Client: The target is a sulfotransferase domain-containing protein from Bruchini, possibly just one domain of it: MTENLVAVKGTKVSKPYLDYLDEFYNFPVRDQDVWICGYPKSGTTWTQEMVWMIMNNLDVEGAKEDIHFRVPFIELSWNNRSEKKDMPEPFRDSFGFIKKKYESGPVCMKTHLSWALLPSEIQENLKKPKAQHGPRKWCG

My starting design is a 92-residue minibinder: MSKEEQDEILEKAVVIQLEKLKKRFKEKIKEAEEKEGDEEVKEDVEEEYHEIMSDFNFIMVLVKNRGNNKAVEYIKEFMEELKELFEEFKKK

Backbone model:
Amino acid sequence: MTENLVAVKGTKVSKPYLDYLDEFYNFPVRDQDVWICGYPKSGTTWTQEMVWMIMNNLDVEGAKEDIHFRVPFIELSWNNRSEKKDMPEPFRDSFGFIKKKYESGPVCMKTHLSWALLPSEIQENLKKPKAQHGPRKWCG
Amino acid sequence: MSKEEQDEILEKAVVIQLEKLKKRFKEKIKEAEEKEGDEEVKEDVEEEYHEIMSDFNFIMVLVKNRGNNKAVEYIKEFMEELKELFEEFKKK
Repeated sequence: MTENLVAVKGTKVSKPYLDYLDEFYNFPVRDQDVWICGYPKSGTTWTQEMVWMIMNNLDVEGAKEDIHFRVPFIELSWNNRSEKKDMPEPFRDSFGFIKKKYESGPVCMKTHLSWALLPSEIQENLKKPKAQHGPRKWCG
Repeated sequence: MSKEEQDEILEKAVVIQLEKLKKRFKEKIKEAEEKEGDEEVKEDVEEEYHEIMSDFNFIMVLVKNRGNNKAVEYIKEFMEELKELFEEFKKK
């Protein structure tokens, strides 16, 4: 679906993302959470695993769960798929999944979206979750 | 699981990954030296270096906040070794 890319605030995103960006801009942010941000090579699988394990007191049994349930990828559910209704919640409704996880403690989550598209509470420095940035950094 | 057992697991996991990444980075440098003049391969080495340093700087912050000084020292030593490897690579 690369032919359906559009530019939003200097970032090229898939057209289906347009349906979610306003909700993301207003998404609740918490200081206790960890955001793994940046370009696709940022936050290698091992890094995501280690961050999660540190946040969860080295729970090796819990670490057997699929990473998508432990480190939600925010825009994972933003694709328009006809069979979406039958998928597990992080693939079907990432926002709802994260909000449920908020009830259970600190959350580690991942996004490839640029700074300009992040929730207003982050952009305005109203909330300051710990954030890992890739080498290309938030340029814009 | 006790805090001590958790810290030991963390220390071991860190060391294992540090050794794996150091080996992989050395292999990437060797590949770049064999393909002298290939700017894409040189850029790949630089990108990997910066990604590894960023990842472990972040992990070090989390490990330090947890109070695991042994793991912090392992990470610091690794980052210095990687920096030396990268600086030597750039001189070529």

Where does it sit?

Consultant: Its first two helices lie against the target's helical stretch from Thr44 to Ile54, neighbouring strand residues including Val34 and Lys130 to Gln132, and loop residues such as Asn57 and Leu58. Every structure and outcome here is computed, with no laboratory measurement behind it. Each variant is compared with the parent sequence, meaning the best binder so far.

Client: The binder's Arg66, on helix 2, hydrogen-bonds to target Asn57. What happens to predicted affinity with p.Arg66Lys?

Consultant: Predicted affinity falls. Lysine keeps that bond and adds contact with target Ile54, but binder Gln6 loses target Asn57 and binder Leu10 loses Ile54. The cost may lie in that loosening of helix 1.

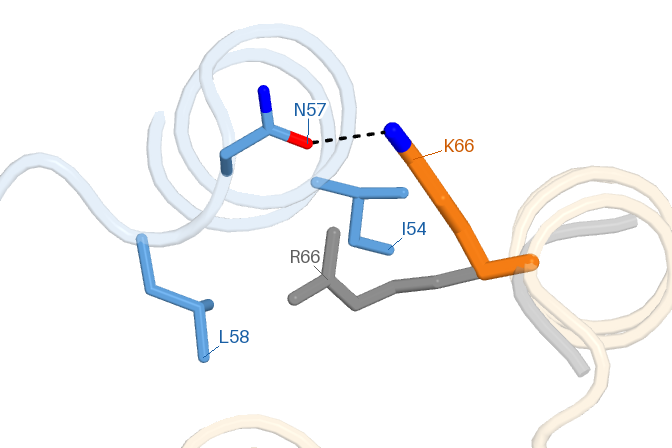
The p.Arg66Lys site, with the old side chain gray, the new one orange, and target Ile54, Asn57 and Leu58 blue. Dashes in these pictures mark polar contacts in a single prediction; only those that persist from model to model count as bonds in the text.

Client: Binder Phe58, also on helix 2, nestles among target Val34, Val51, Lys130, Ala131 and Gln132. Tell me if p.Phe58Tyr compromises modelled binding.

Consultant: Yes, severely, in the prediction. Tyrosine retains only Val51, and neighbouring binder residues lose contacts too. This largely nonpolar pocket probably accommodates the added hydroxyl poorly.

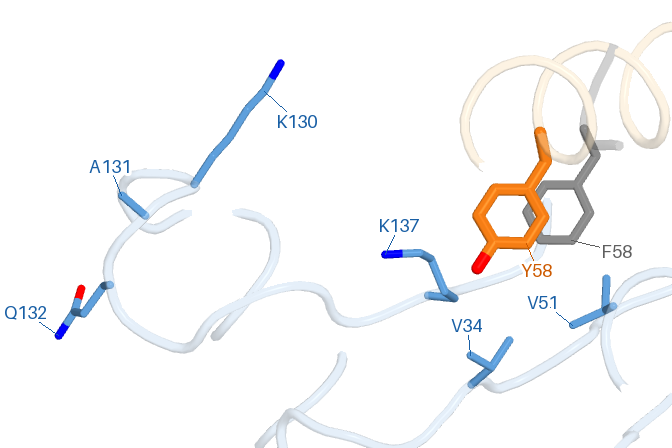
The p.Phe58Tyr site with target Val34, Val51 and Lys130 to Gln132.

Client: Binder Gln17, on helix 1, rests against target Trp46, while Arg66 bonds to target Asn57. Predict the consequence of p.Gln17Leu plus p.Arg66Lys for target engagement.

Consultant: Probably far weaker engagement. The binder cannot be placed reliably, leaving no contacts to interpret. Lysine is unfavorable alone, but this pair doesn't reveal leucine's share.

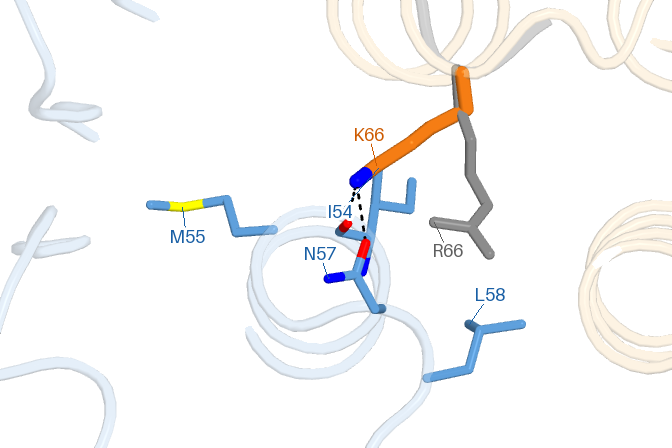
The p.Arg66Lys site with target Ile54, Met55, Asn57 and Leu58.

Client: Would p.Gln17Leu alone, replacing that glutamine against target Trp46, bind less or more avidly than the parent sequence?

Consultant: Less avidly, by prediction. Leucine still touches Trp46, so the contacts don't explain the drop.

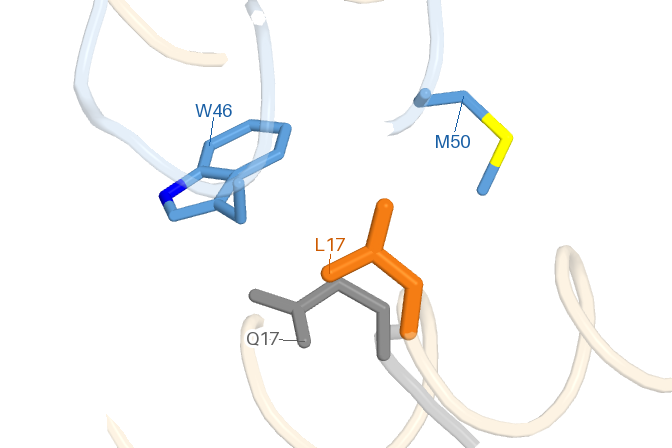
The p.Gln17Leu site with target Trp46 and Met50.

Client: Binder Asp55 lies against target Thr47 and hydrogen-bonds to it and Gln132; Arg66 bonds to target Asn57. What is expected of affinity with p.Asp55Gly plus p.Arg66Lys?

Consultant: Predicted affinity rises, and this becomes the parent sequence. Glycine only grazes the target, while Lys66 bonds to Asn57 and the backbone of Ile54. Binder Gln17 gains target Met50, Leu21 gains Trp46 and Glu51 gains Ser42, although Gln6 loses its contacts. Removing a carboxylate that is costly to bury may let the helices settle better, but without a glycine-only variant the credit belongs to the pair.

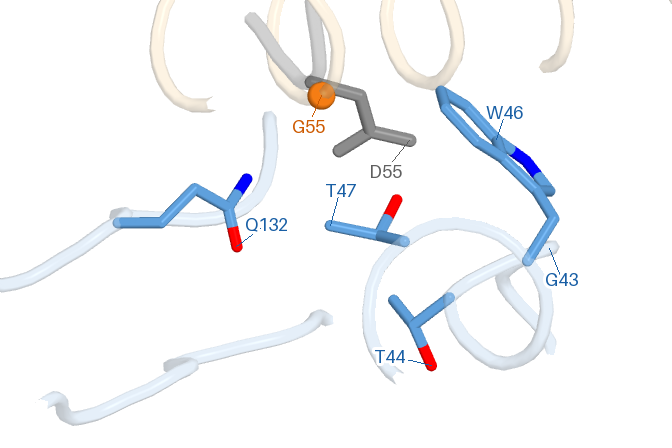
The p.Asp55Gly site with target Gly43, Thr44, Trp46, Thr47 and Gln132.

Client: Binder Glu46 has no steady partner, and Asn65 just brushes target Lys130. Does p.Glu46Arg with p.Asn65Arg compromise modelled binding?

Consultant: Yes, predicted binding is compromised. Arg46 finds no steady partner either, while Arg65 brings its positive charge close to Lys130. Repulsion is plausible, though neither mutation is isolated.

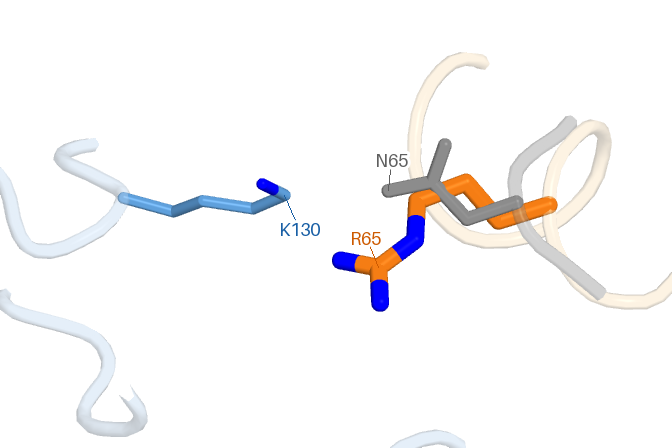
The p.Asn65Arg site with target Lys130.

Client: Binder Ile59 sits against target Trp46 and Met50. What would you forecast for engagement with p.Ile59Met?

Consultant: Probably much weaker engagement. No dependable bound arrangement emerges. Both residues are hydrophobic, so isoleucine's compact, branched shape may be what matters.

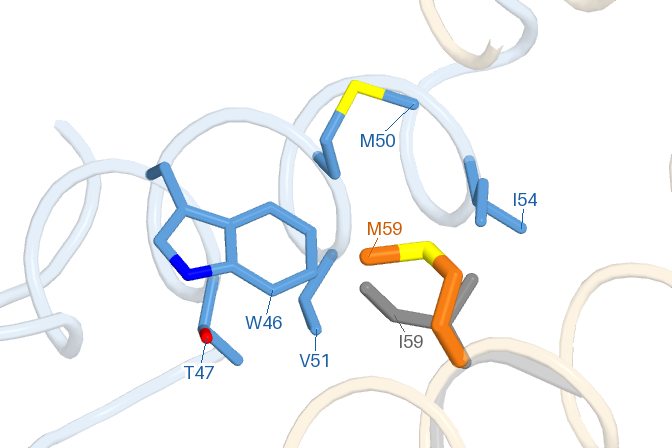
The p.Ile59Met site with target Trp46, Thr47, Met50, Val51 and Ile54.

Client: Binder Leu21 and Phe56 both touch target Trp46. Would a variant with p.Leu21Gln and p.Phe56Ile bind less or more avidly?

Consultant: About equally avidly in the model, so the parent sequence stays. Gln21 keeps the contact and Ile56 nearly lets go. Binder Leu18 reaches Trp46 as Ile52 leaves it, perhaps evening things out.

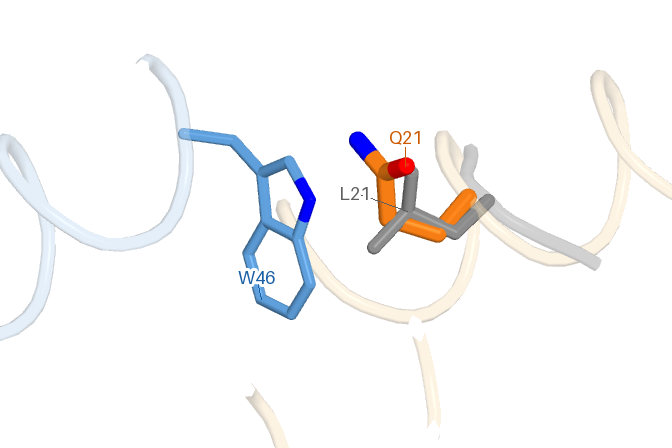
The p.Leu21Gln site with target Trp46.

Client: What happens to computed affinity when p.Phe56Tyr alters that same ring beside target Trp46?

Consultant: Computed affinity falls. Tyrosine scarcely reaches Trp46, binder Gln17 and Ile52 lose it, and Lys66 loses its bond to the target backbone. The hydroxyl may disturb the packing around the tryptophan.

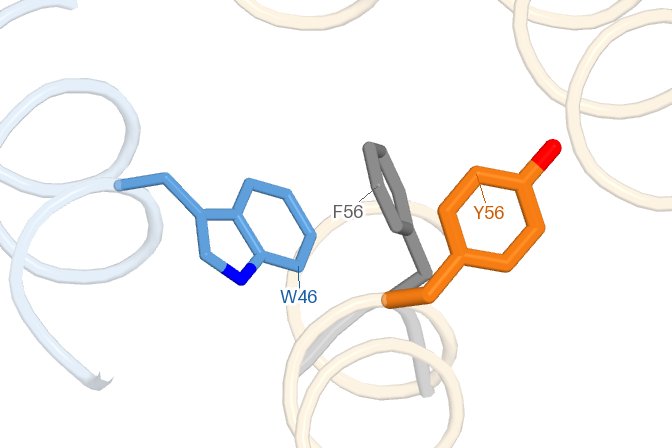
The p.Phe56Tyr site with target Trp46.

Client: Binder Glu46 lacks any lasting target contact. Tell me if p.Glu46His compromises predicted binding.

Consultant: No, predicted binding is intact, and the parent sequence is unchanged. Histidine also makes no lasting contact, which suggests this position contributes little.

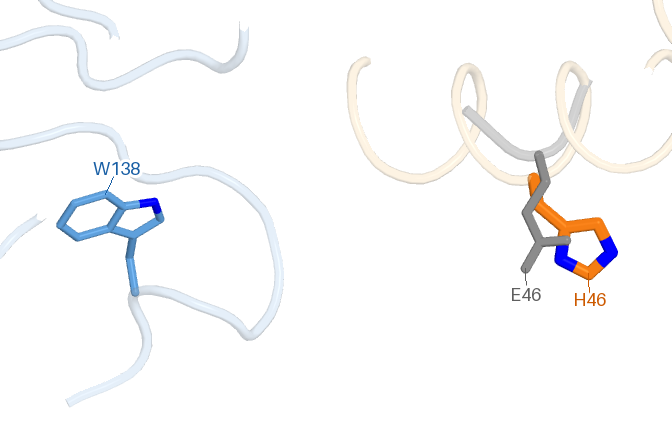
The p.Glu46His site with target Trp138.

Client: In the current parent sequence, Gln17 touches target Trp46 and Met50. Predict the consequence of p.Gln17Leu here.

Consultant: Probably stronger engagement, and Leu17 is carried forward. It keeps both partners, offering them a wholly nonpolar side chain. The same mutation is unfavorable in the starting design, where position 17 lacks the Met50 contact. Leucine may pay off only once Gly55 and Lys66 are present and both partners are within reach.

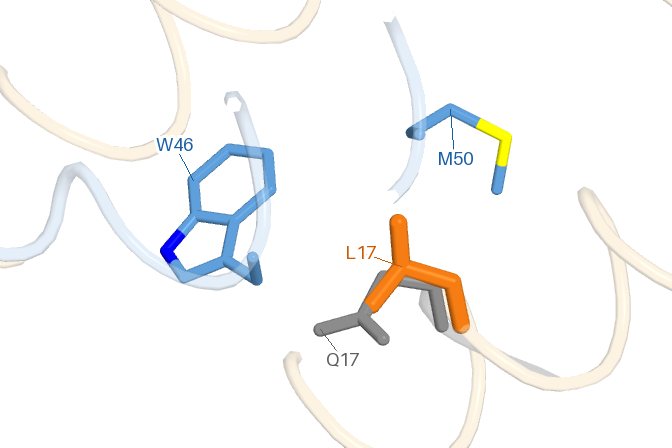
The p.Gln17Leu site with target Trp46 and Met50.

Client: Binder Ile59 meets target Trp46 and Met50, and Leu62 meets Val51, Ile54 and Lys130. Would p.Ile59Met with p.Leu62Trp bind less or more avidly?

Consultant: Far less avidly, the model predicts. The binder shifts: Met59 keeps its partners, but Trp62 trades Val51 and Lys130 for target Leu58, and binder Leu17 loses Trp46. Tryptophan may be too bulky, though Met59 is already damaging alone in an earlier parent sequence.

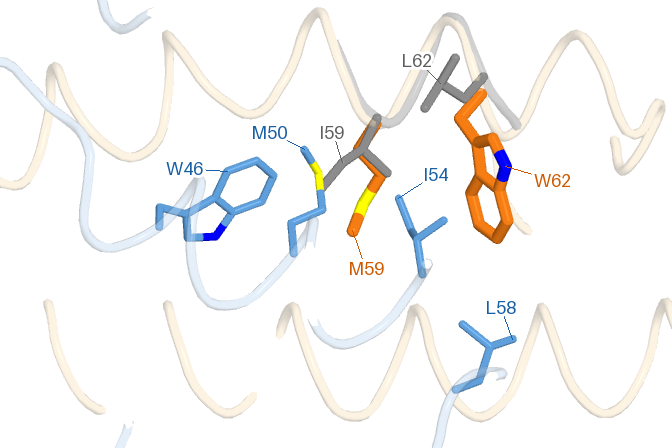
The p.Leu62Trp and p.Ile59Met sites with target Trp46, Met50, Ile54 and Leu58, the old binder overlaid on the new pose.

Client: Binder Phe58 still occupies the pocket of target Val34, Val51 and Lys130 to Gln132. What happens to predicted affinity with p.Phe58Tyr in this parent sequence?

Consultant: Predicted affinity falls sharply. This time tyrosine keeps all those partners, although binder Ser54 loses its bond to the backbone of target His133. Both tyrosine variants suggest that the pocket disfavors extra length or polarity.

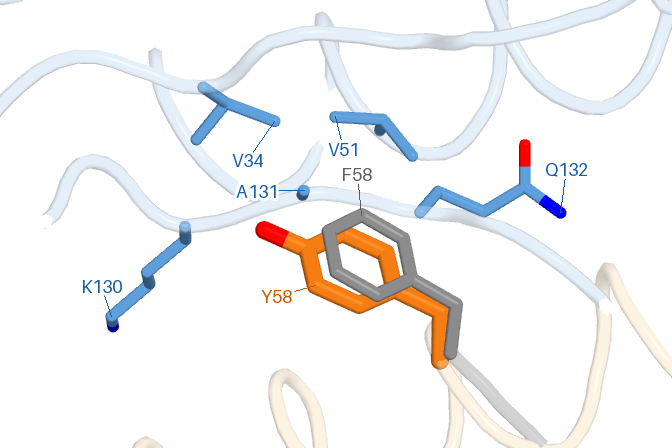
The p.Phe58Tyr site with target Val34, Val51 and Lys130 to Gln132.

Client: Binder Leu17 lies on target Trp46 and Met50, while Lys66 touches Ile54 and bonds to Asn57. Does p.Leu17Phe with p.Lys66Pro compromise modelled binding?

Consultant: Yes, heavily, and the prediction yields no trustworthy placement. Proline could disrupt helix 2 and cannot make lysine's bond, while phenylalanine could crowd its site. Their effects can't be separated.

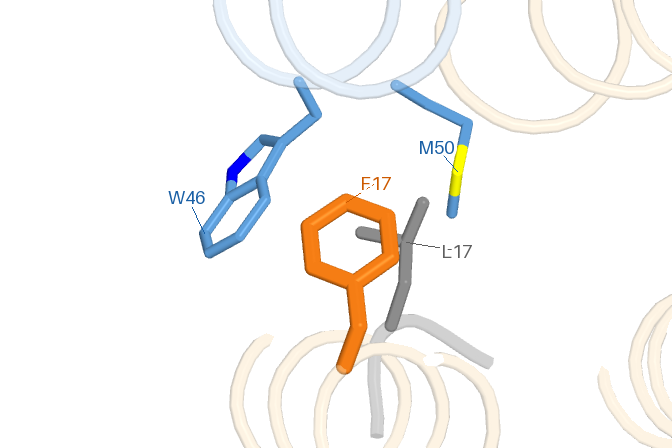
The p.Leu17Phe site with target Trp46 and Met50.

Client: Binder Glu51 hydrogen-bonds to the backbone of target Gly43, and Leu62 contacts Val51, Ile54 and Lys130. Predict engagement with p.Glu51Lys plus p.Leu62Asn.

Consultant: Probably far weaker engagement, with the binder's position left uncertain. Lysine cannot accept a hydrogen bond as glutamate does, and asparagine puts a polar group on a hydrophobic patch. Either or both could be responsible.

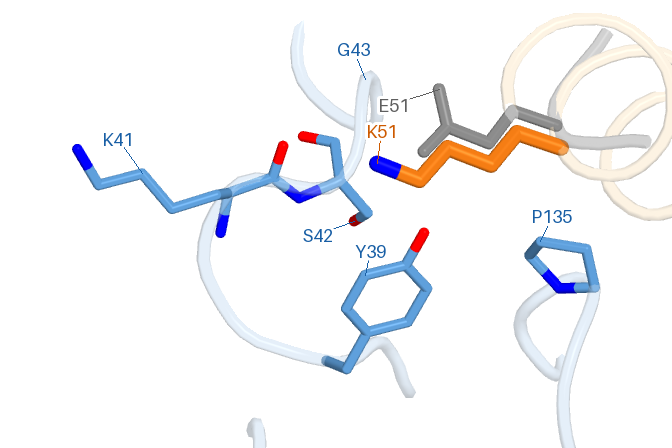
The p.Glu51Lys site with target Tyr39, Lys41, Ser42, Gly43 and Pro135, the variant overlaid on the earlier pose.

Client: Take binder Phe58, between target Val34, Val51 and Lys130 to Gln132. Would p.Phe58Leu bind less or more avidly than the parent sequence?

Consultant: More avidly, by prediction, making it the new parent sequence. Leucine keeps the same partners, and binder Val61 now reaches target Lys130. A smaller hydrophobic side chain may let helix 2 seat more snugly.

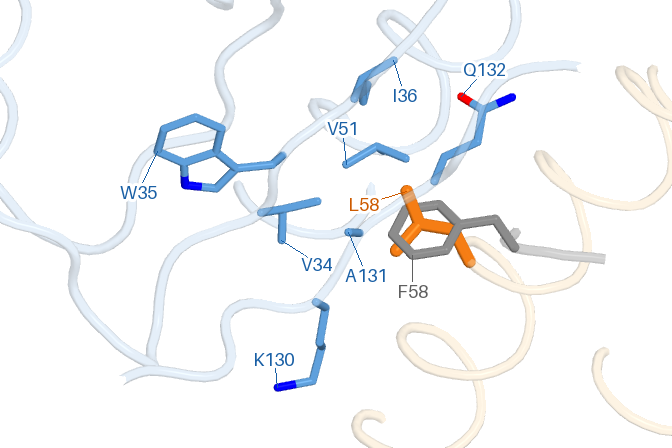
The p.Phe58Leu site with target Val34, Val51 and Lys130 to Gln132.

Client: Binder Leu62 leans on target Val51, Ile54 and Lys130. What is expected of affinity with p.Leu62Phe?

Consultant: Predicted affinity falls. The ring adds target Val34 and Met55, but binder Leu58 loses Lys130. It may intrude on its neighbour's space, so touching more of the target need not mean fitting better.

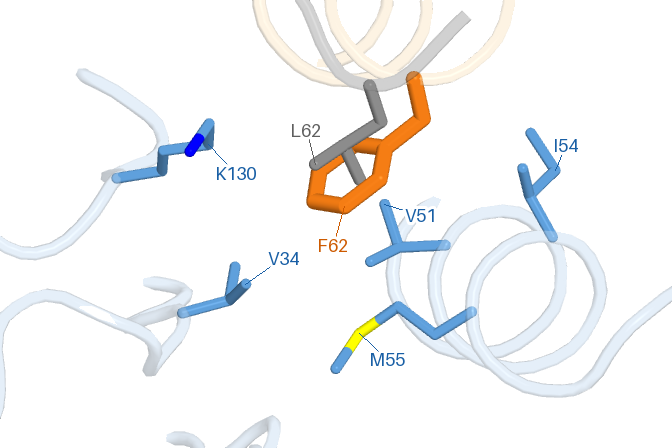
The p.Leu62Phe site with target Val34, Val51, Ile54, Met55 and Lys130.

Client: Binder Phe56 rests on target Trp46. Tell me if p.Phe56Met compromises computed binding.

Consultant: No, computed binding is about the same, and the parent sequence keeps Phe56. Methionine maintains the contact, so an aromatic ring seems unnecessary here.

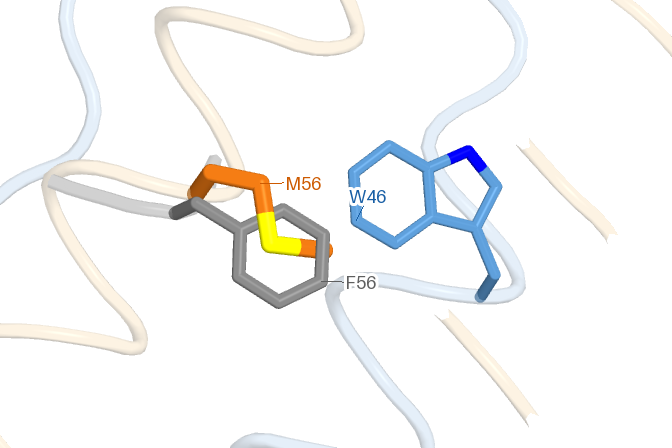
The p.Phe56Met site with target Trp46.

Client: Binder Leu58 contacts target Val34, Val51 and Lys130 to Gln132. Predict the consequence of p.Leu58Met for engagement.

Consultant: Probably weaker engagement. Methionine misses Val51, and binder His50 loses target Pro135. An unbranched chain apparently fills this pocket less well than leucine.

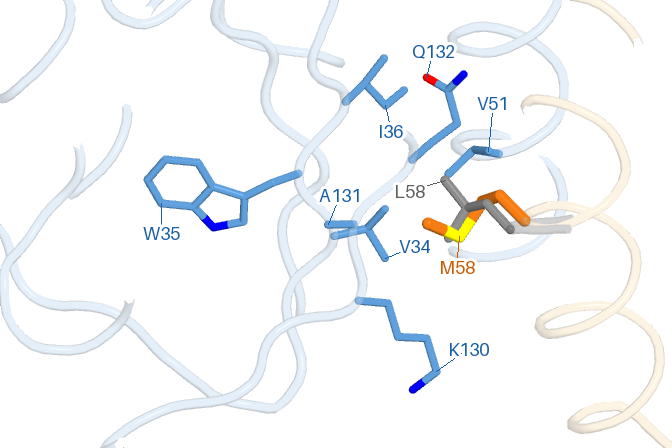
The p.Leu58Met site with target Val34, Val51 and Lys130 to Gln132.

Client: Which design comes out best overall?

Consultant: The one carrying p.Gln17Leu, p.Asp55Gly, p.Phe58Leu and p.Arg66Lys. It has a confidently modelled interface and is predicted to bind far better than the starting design.

Its sequence is: MSKEEQDEILEKAVVILLEKLKKRFKEKIKEAEEKEGDEEVKEDVEEEYHEIMSGFNLIMVLVKNKGNNKAVEYIKEFMEELKELFEEFKKK

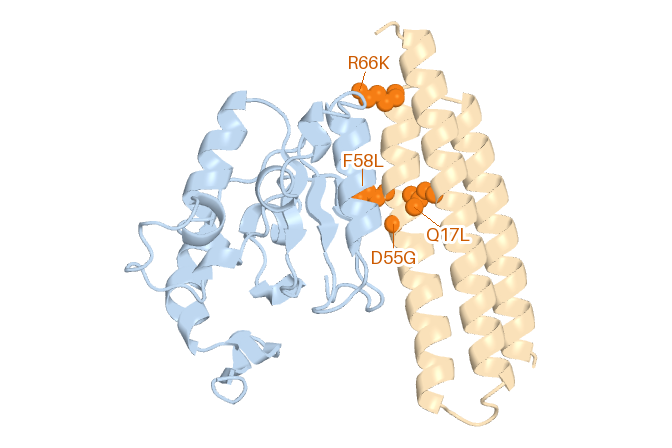
The whole final complex, with the target pale blue, the binder pale orange and side chains that differ from the start as orange spheres.

Client: What does this target want from a binder?

Consultant: The predictions favor closely fitted aliphatic side chains at the core: Leu58 in the pocket by target Val34 and Val51, Leu62 against Val51 and Ile54, and Ile59 against Trp46 and Met50. Leu17 joins that last patch, but is favored only alongside the Gly55 and Lys66 pair.

Around this core, the modelled binder keeps hydrogen bonds from Glu51 to the backbone of target Gly43 and Thr44, from Ser54 to Gln132 and His133, and from Lys66 to Asn57. Binder position 56 accepts phenylalanine or methionine, and position 46 glutamate or histidine.

The predictions argue against tyrosine at binder positions 56 and 58, methionine at 58 and 59, and aromatic bulk at 62. More tentatively, since these mutations appear only in pairs, they discourage positive charge beside target Lys130, lysine at binder position 51, asparagine at 62, phenylalanine at 17 and proline at 66.